Engineer: The target is an excisionase family DNA binding protein from Micrococcales, possibly a single domain of it, and the site is mostly helical with some adjoining loops. The binder is an antibody Fv.

Target sequence: MPKTDPSVPFELDRLRAYSFAEVADRLGVSLKTVRRMVDSGDLKAFRPHTSGRTIRISETALRNLFDATN

Starting design: VH: QVQLVQSGAEVKKPGASVKVSCKASGYTITKYSLNWVRQAPRQGLEWMGMIWEKYDYIRYAQKFKDRVTMTRDTSTSTVYMELSSLRSEDTAVYYCARGKFINFTAVPAYWGQGTLVTVSS VL: DIVMTQTPLSLSVTPGQPASISCRSSESLVDTYGDTFLYWYLHKPGQPPQLLIYLASNRFSGVPDRFSGSGSGTDFTLKISRVEAEDVGVYYCMQHMSGNNTFGGGTKVEIK

How do they fit together?

Analyst: None of these binders has been made or tested, so structures and binding effects alike are predictions. Numbering is sequential along each chain, and binder residues carry a VH or VL label. Aromatic VH side chains cover a hydrophobic surface that includes target Val29, Met37, Leu62 and Phe66, while VH lysines pair with target Asp42 and Asp67. The first VL loop meets target Tyr18, Glu22 and Arg26. Each design is compared with its parent, the best design so far.

Engineer: VL Thr32 hydrogen bonds to target Glu22. What happens with VL Thr32 to Asn?

Analyst: Predicted binding is essentially unchanged, and the parent stays. Asparagine also bonds to target Glu22, so either small polar side chain seems to serve.

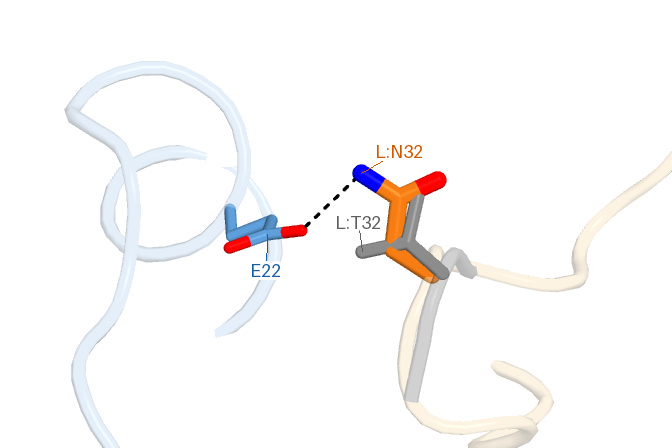
VL Thr32 to Asn beside target Glu22, with the old side chain in gray, the new one in orange and the target in blue. Throughout, dashed lines are the polar contacts of just the one model drawn; the discussion ignores those that don't recur across predictions.

Engineer: How about VH Tyr55 to Arg with VH Asn103 to Pro? The tyrosine, in CDR-H2, lies against target Thr33, Met37 and Asp42, bonding to Asp42 and, through its backbone, Arg36. The asparagine, in CDR-H3, grazes target Arg26.

Analyst: That pair reduces predicted binding and is dropped. Arginine touches target Ser40 and forms a salt bridge with Asp42, but leaves Thr33 and Met37. Proline meets target Pro6, and VH Tyr57 comes off target Val29 and Ser30. A charge pair may be a poor trade for ring packing, though the proline could also be responsible.

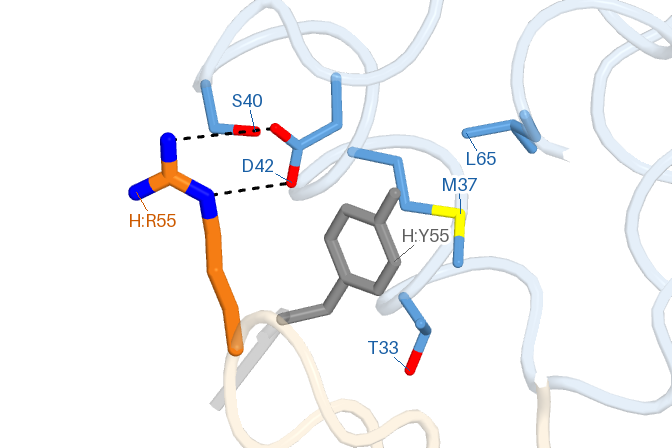
VH Tyr55 to Arg among target Thr33, Met37, Ser40, Asp42 and Leu65.

Engineer: VH Arg98, at the base of CDR-H3, only brushes target Asn70. What does VH Arg98 to Ser do?

Analyst: Predicted binding is reduced, so arginine stays. Serine makes no lasting target contact, and VH Tyr110 loses its bond to the backbone of target Asn70. These contacts explain little; the arginine may help support the loop.

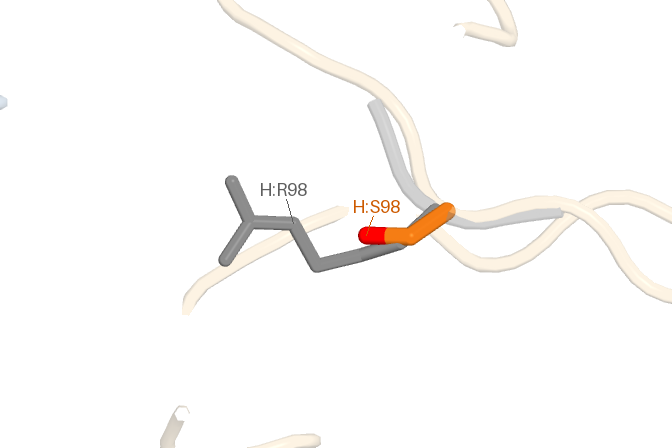
VH Arg98 to Ser, with the old binder laid onto the new pose and no target residue near enough to draw.

Engineer: VH Trp52 in CDR-H2 rests on target Val29, Met37 and Phe66. What about VH Trp52 to Ser?

Analyst: Predicted binding is greatly reduced, and the parent is kept. The binder can no longer be placed reliably, so there are no new contacts to describe. A small polar serine probably leaves a gap where the large ring covers hydrophobic side chains.

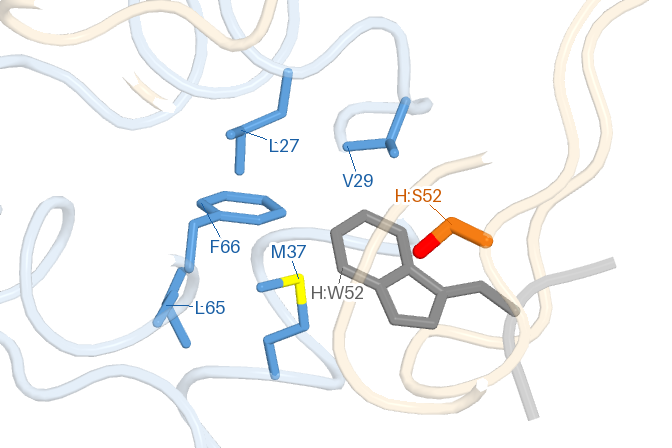
VH Trp52 to Ser with target Leu27, Val29, Met37, Leu65 and Phe66.

Engineer: Take VH Tyr55 to Asn with VH Tyr57 to Met. The first ring spans target Thr33, Met37 and Asp42, and the second covers target Val29, Ser30 and Thr33.

Analyst: This design has sharply reduced predicted binding and is set aside. No trustworthy arrangement of the complex emerges. Removing both rings likely strips CDR-H2 of a broad packing surface, but neither replacement can be blamed alone.

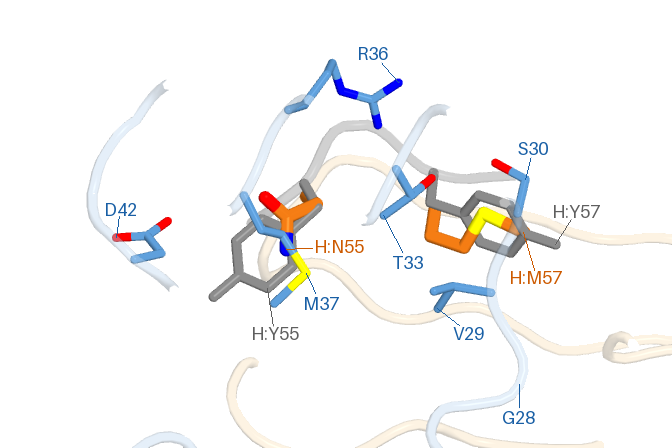
VH Tyr55 to Asn and VH Tyr57 to Met near target Val29, Ser30, Thr33, Arg36, Met37 and Asp42.

Engineer: VH Ala106 in CDR-H3 bonds to target Arg26, backbone to backbone. How does VH Ala106 to Leu fare?

Analyst: Predicted binding is improved, and this becomes the parent. Leucine keeps the backbone bond and reaches target Leu27 and Phe66, probably filling hydrophobic space that alanine is too short to occupy. Elsewhere, VH Thr28 gains hydrogen bonding to target Asp67 and VH Tyr32 settles against that residue, while VH Tyr110 loses its bond to target Asn70.

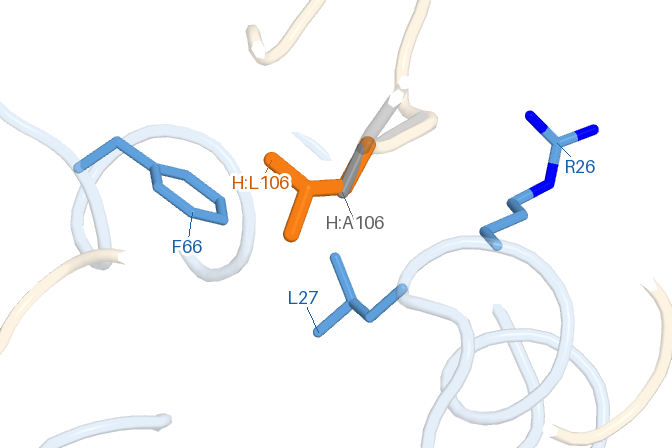
VH Ala106 to Leu beside target Arg26, Leu27 and Phe66.

Engineer: On that parent, what about VH Trp52 to Phe, where the tryptophan covers target Val29, Met37 and Phe66?

Analyst: It leaves predicted binding about the same, and tryptophan stays. Phenylalanine holds target Val29 and Met37 but not Phe66. Given the serine result, a smaller aromatic ring appears to supply enough hydrophobic bulk.

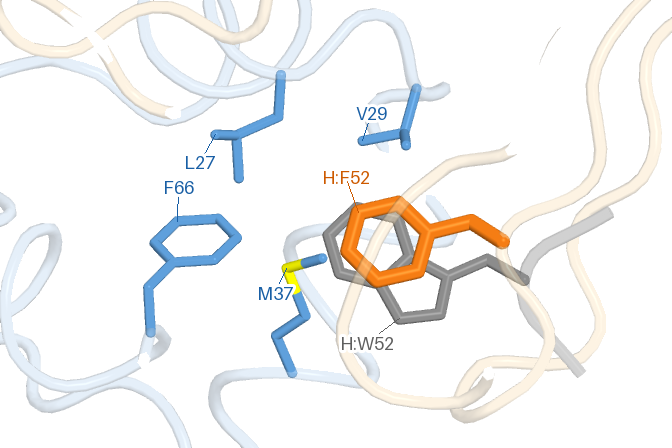
VH Trp52 to Phe with target Leu27, Val29, Met37 and Phe66.

Engineer: VH Phe104 in CDR-H3 sits against target Tyr18, Glu59 and Arg63, with its backbone bonded to Arg26. And VH Phe104 to Leu?

Analyst: There is little change in predicted binding, so it is not adopted. Leucine touches target Tyr18, Arg26 and Glu59, without the backbone bond or the Arg63 contact. This position does not seem to require a ring.

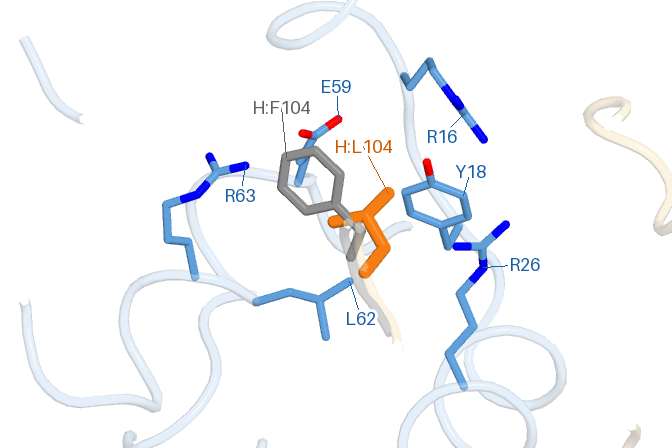
VH Phe104 to Leu among target Tyr18, Arg26, Glu59, Leu62 and Arg63.

Engineer: Consider VH Thr28 to Ser with VH Tyr55 to His. The threonine, in CDR-H1, bonds to target Asp67, and the tyrosine contacts target Thr33, Arg36, Met37 and Asp42.

Analyst: Predicted binding is roughly unchanged, and the parent stands. Serine has no stable contact, and VH Lys54 loses its salt bridge to target Asp42. Histidine keeps the bonds to target Arg36 and Asp42 and the packing against Met37. A polar ring can apparently do much of the tyrosine's job, and the threonine's bonds look dispensable.

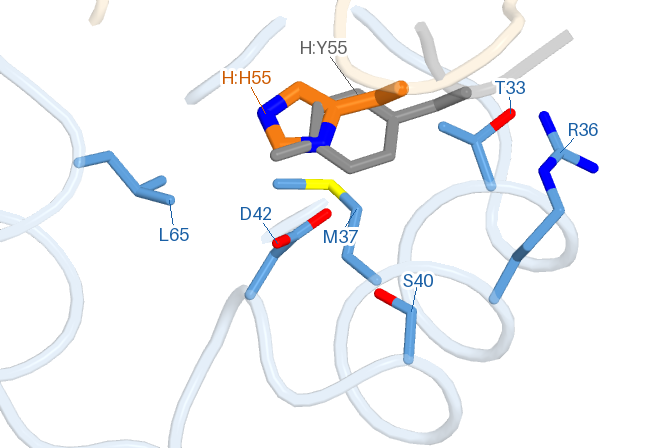
VH Tyr55 to His near target Thr33, Arg36, Met37 and Asp42.

Engineer: What comes of VH Tyr32 to Glu with VH Tyr57 to Phe? The former, in CDR-H1, touches target Phe66 and bonds to Asp67 and Asn70. The latter lies over target Val29, Ser30 and Thr33.

Analyst: Together they leave predicted binding about level, and the design is not kept. Glutamate only grazes target Thr69, and neighboring CDR-H1 contacts fall away. Phenylalanine keeps the old packing and adds target Gly28, whose backbone now bonds to VH Arg59. Both replacements may be neutral, or a loss and a gain may cancel.

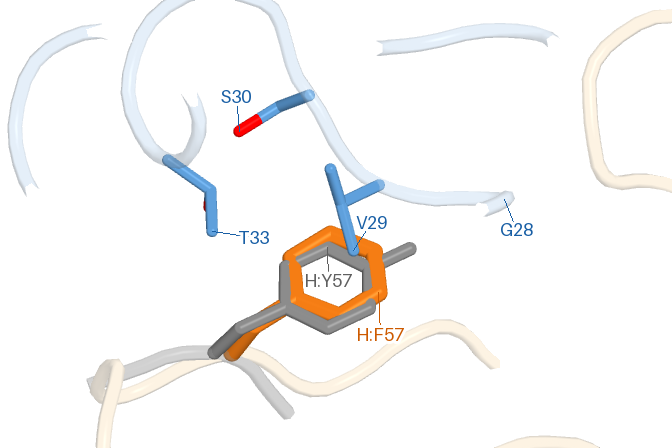
VH Tyr57 to Phe beside target Gly28, Val29, Ser30 and Thr33.

Engineer: How about VH Lys100 to Thr with VH Phe104 to His? The lysine hardly reaches target Asn70, while the ring meets target Tyr18, Glu59 and Arg63.

Analyst: Predicted binding is effectively unchanged, so neither carries forward. Threonine remains marginal. Histidine lies against target Asp13, Arg16 and Glu59 and bonds to Glu59, while VH Asn103 and VH Thr105 lose contacts with target Arg26. This charged area plausibly accommodates a polar ring as readily as a nonpolar one.

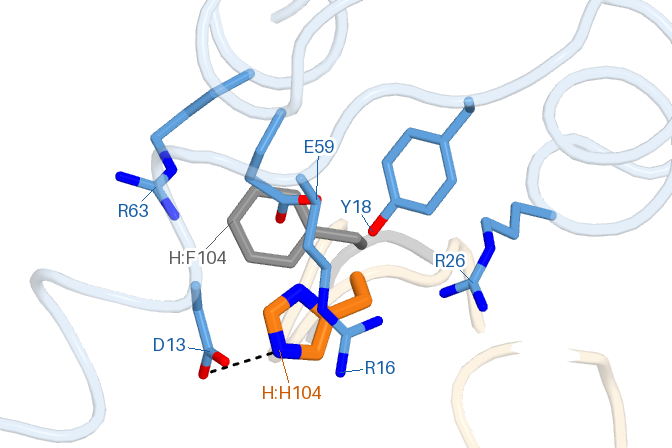
VH Phe104 to His among target Asp13, Arg16, Tyr18, Arg26, Glu59 and Arg63.

Engineer: What about VH Tyr32 to Ser with VL Gly99 to Asp? The tyrosine covers target Phe66, Asp67 and Asn70, and the glycine, in CDR-L3, skims target Gly28 and Val29.

Analyst: No clear shift appears in predicted binding, and the parent remains. Serine bonds to target Asn70 without the ring's packing, and aspartate stays as peripheral as the glycine. Alongside the glutamate design, this suggests that VH Tyr32 matters less than its contacts imply.

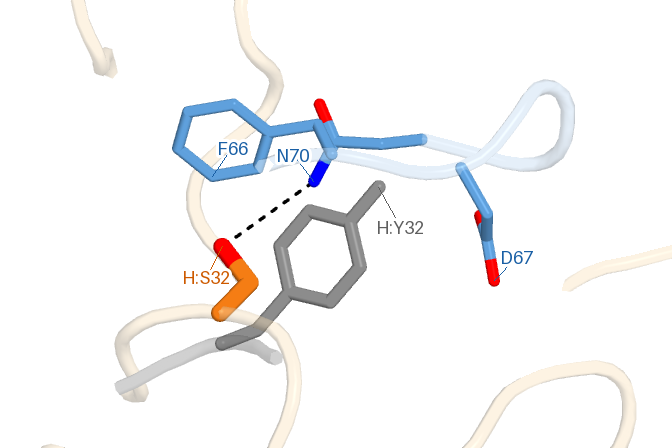
VH Tyr32 to Ser with target Phe66, Asp67 and Asn70.

Engineer: Take VH Tyr55 to Phe with VH Leu106 to Ile. The tyrosine bonds to target Asp42 and rests on Thr33 and Met37, and the leucine touches target Leu27 and Phe66.

Analyst: Predicted binding holds about steady, and neither is retained. Phenylalanine, lacking the hydroxyl, gives up target Asp42 but keeps Thr33 and Met37 and adds Leu27 and Leu65. Isoleucine reproduces the leucine's contacts. The ring at one position and hydrophobic bulk at the other seem to be what count.

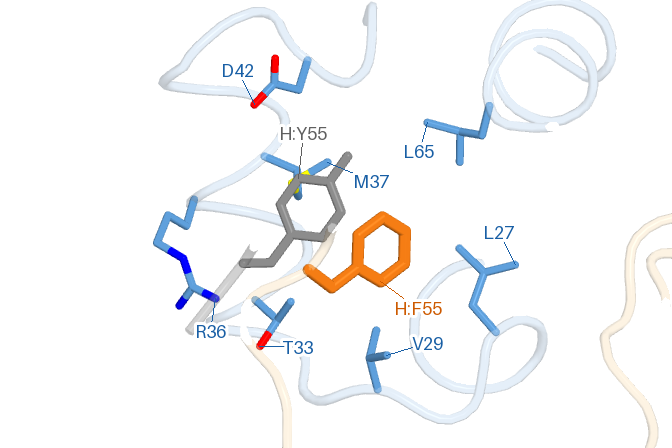
VH Tyr55 to Phe near target Leu27, Thr33, Met37, Asp42 and Leu65.

Engineer: And VH Phe104 to His alone, replacing the ring against target Tyr18, Glu59 and Arg63?

Analyst: Predicted binding is again about unchanged, so phenylalanine stays. Histidine meets target Asp13 and Arg16 and bonds to Glu59, while VH Asn103 loses its backbone bond to target Arg26. The new polar contacts may simply offset what is lost.

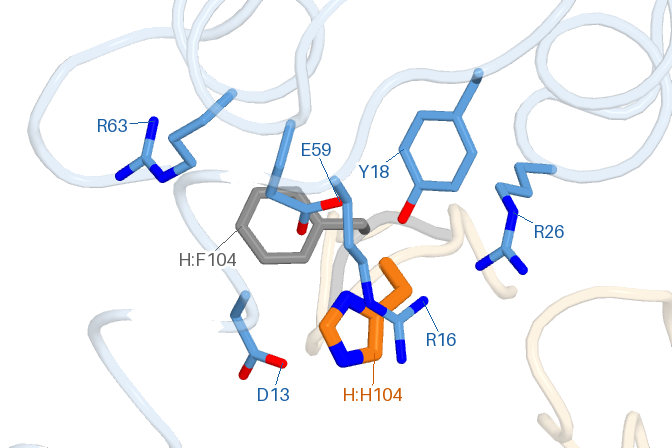
VH Phe104 to His with target Asp13, Arg16, Tyr18, Arg26, Glu59 and Arg63.

Engineer: In this parent, VH Arg98 bonds to the backbone of target Asn70. What does VH Arg98 to Ala do?

Analyst: It reduces predicted binding and is discarded. Alanine has no persistent target contact, and VH Thr28 and VH Lys31 both lose their hold on target Asp67. Since serine also falls short here, the long, charged arginine may help position the surrounding loops.

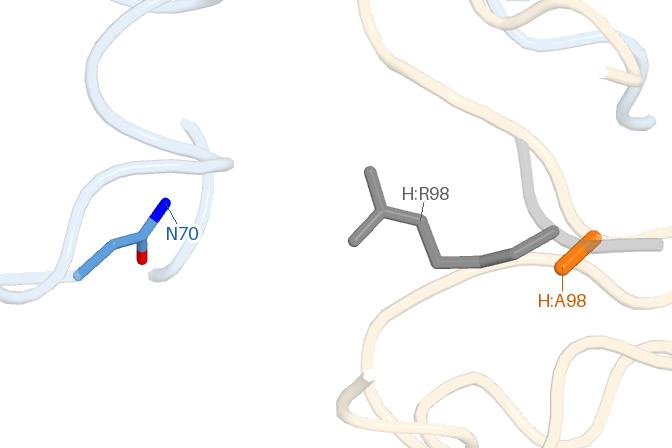
VH Arg98 to Ala beside target Asn70.

Engineer: Consider VH Tyr57 to Phe with VL Tyr33 to Gln. The VH ring covers target Val29, Ser30 and Thr33. The VL ring, in CDR-L1, lies against target Arg16, Tyr18 and Glu22 and bonds to the Ala17 backbone.

Analyst: This pair improves predicted binding and becomes the parent. Glutamine keeps those contacts and adds hydrogen bonds to target Glu22 and, through its backbone, Arg16. Phenylalanine keeps its packing, and VH Arg59 again bonds to target Gly28. A flexible amide may suit that charged patch better than tyrosine, but neither replacement appears alone, so the gain belongs to the pair.

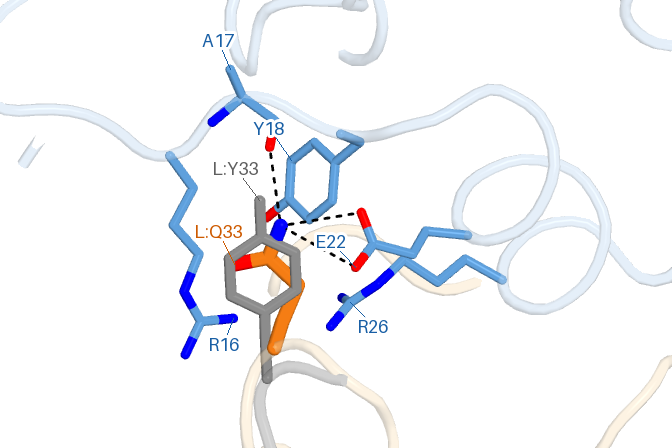
VL Tyr33 to Gln among target Arg16, Ala17, Tyr18, Glu22 and Arg26.

Engineer: Which design is best overall?

Analyst: The one carrying VH Ala106 to Leu, VH Tyr57 to Phe and VL Tyr33 to Gln. Its predicted binding is greatly improved over the start, and its interface is modelled with confidence.

Final design: VH: QVQLVQSGAEVKKPGASVKVSCKASGYTITKYSLNWVRQAPRQGLEWMGMIWEKYDFIRYAQKFKDRVTMTRDTSTSTVYMELSSLRSEDTAVYYCARGKFINFTLVPAYWGQGTLVTVSS VL: DIVMTQTPLSLSVTPGQPASISCRSSESLVDTQGDTFLYWYLHKPGQPPQLLIYLASNRFSGVPDRFSGSGSGTDFTLKISRVEAEDVGVYYCMQHMSGNNTFGGGTKVEIK

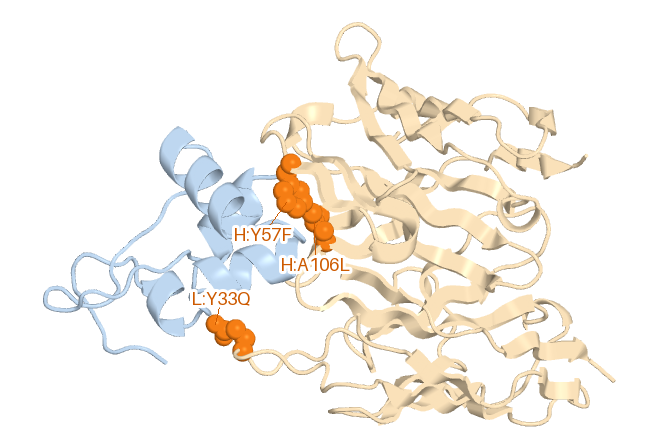
The whole final complex, with the target pale blue, the binder pale orange and the side chains that differ from the start as orange spheres.

Engineer: So what does this target want from a binder?

Analyst: The predictions favor covering target Leu27, Val29, Met37 and Phe66 with bulky side chains. That means Trp or Phe at VH 52, rings at VH 55 and VH 57, and Leu or Ile at VH 106, whose backbone bonds to target Arg26. They favor polar partners at the charged edge, where VL Asp31 and VL Asp35 pair with target Arg26, though neither is varied here. VL Gln33, favored together with VH Phe57, bonds to target Arg16, Ala17 and Glu22. VH 104 accepts Phe, Leu or His, and VH 32 and VL 32 also appear tolerant.

The predictions argue against shrinking VH Arg98, however modest its direct contact, and against combining arginine at VH 55 with proline at VH 103. They most strongly disfavor putting a small polar residue at VH 52 or removing the rings at VH 55 and VH 57 together.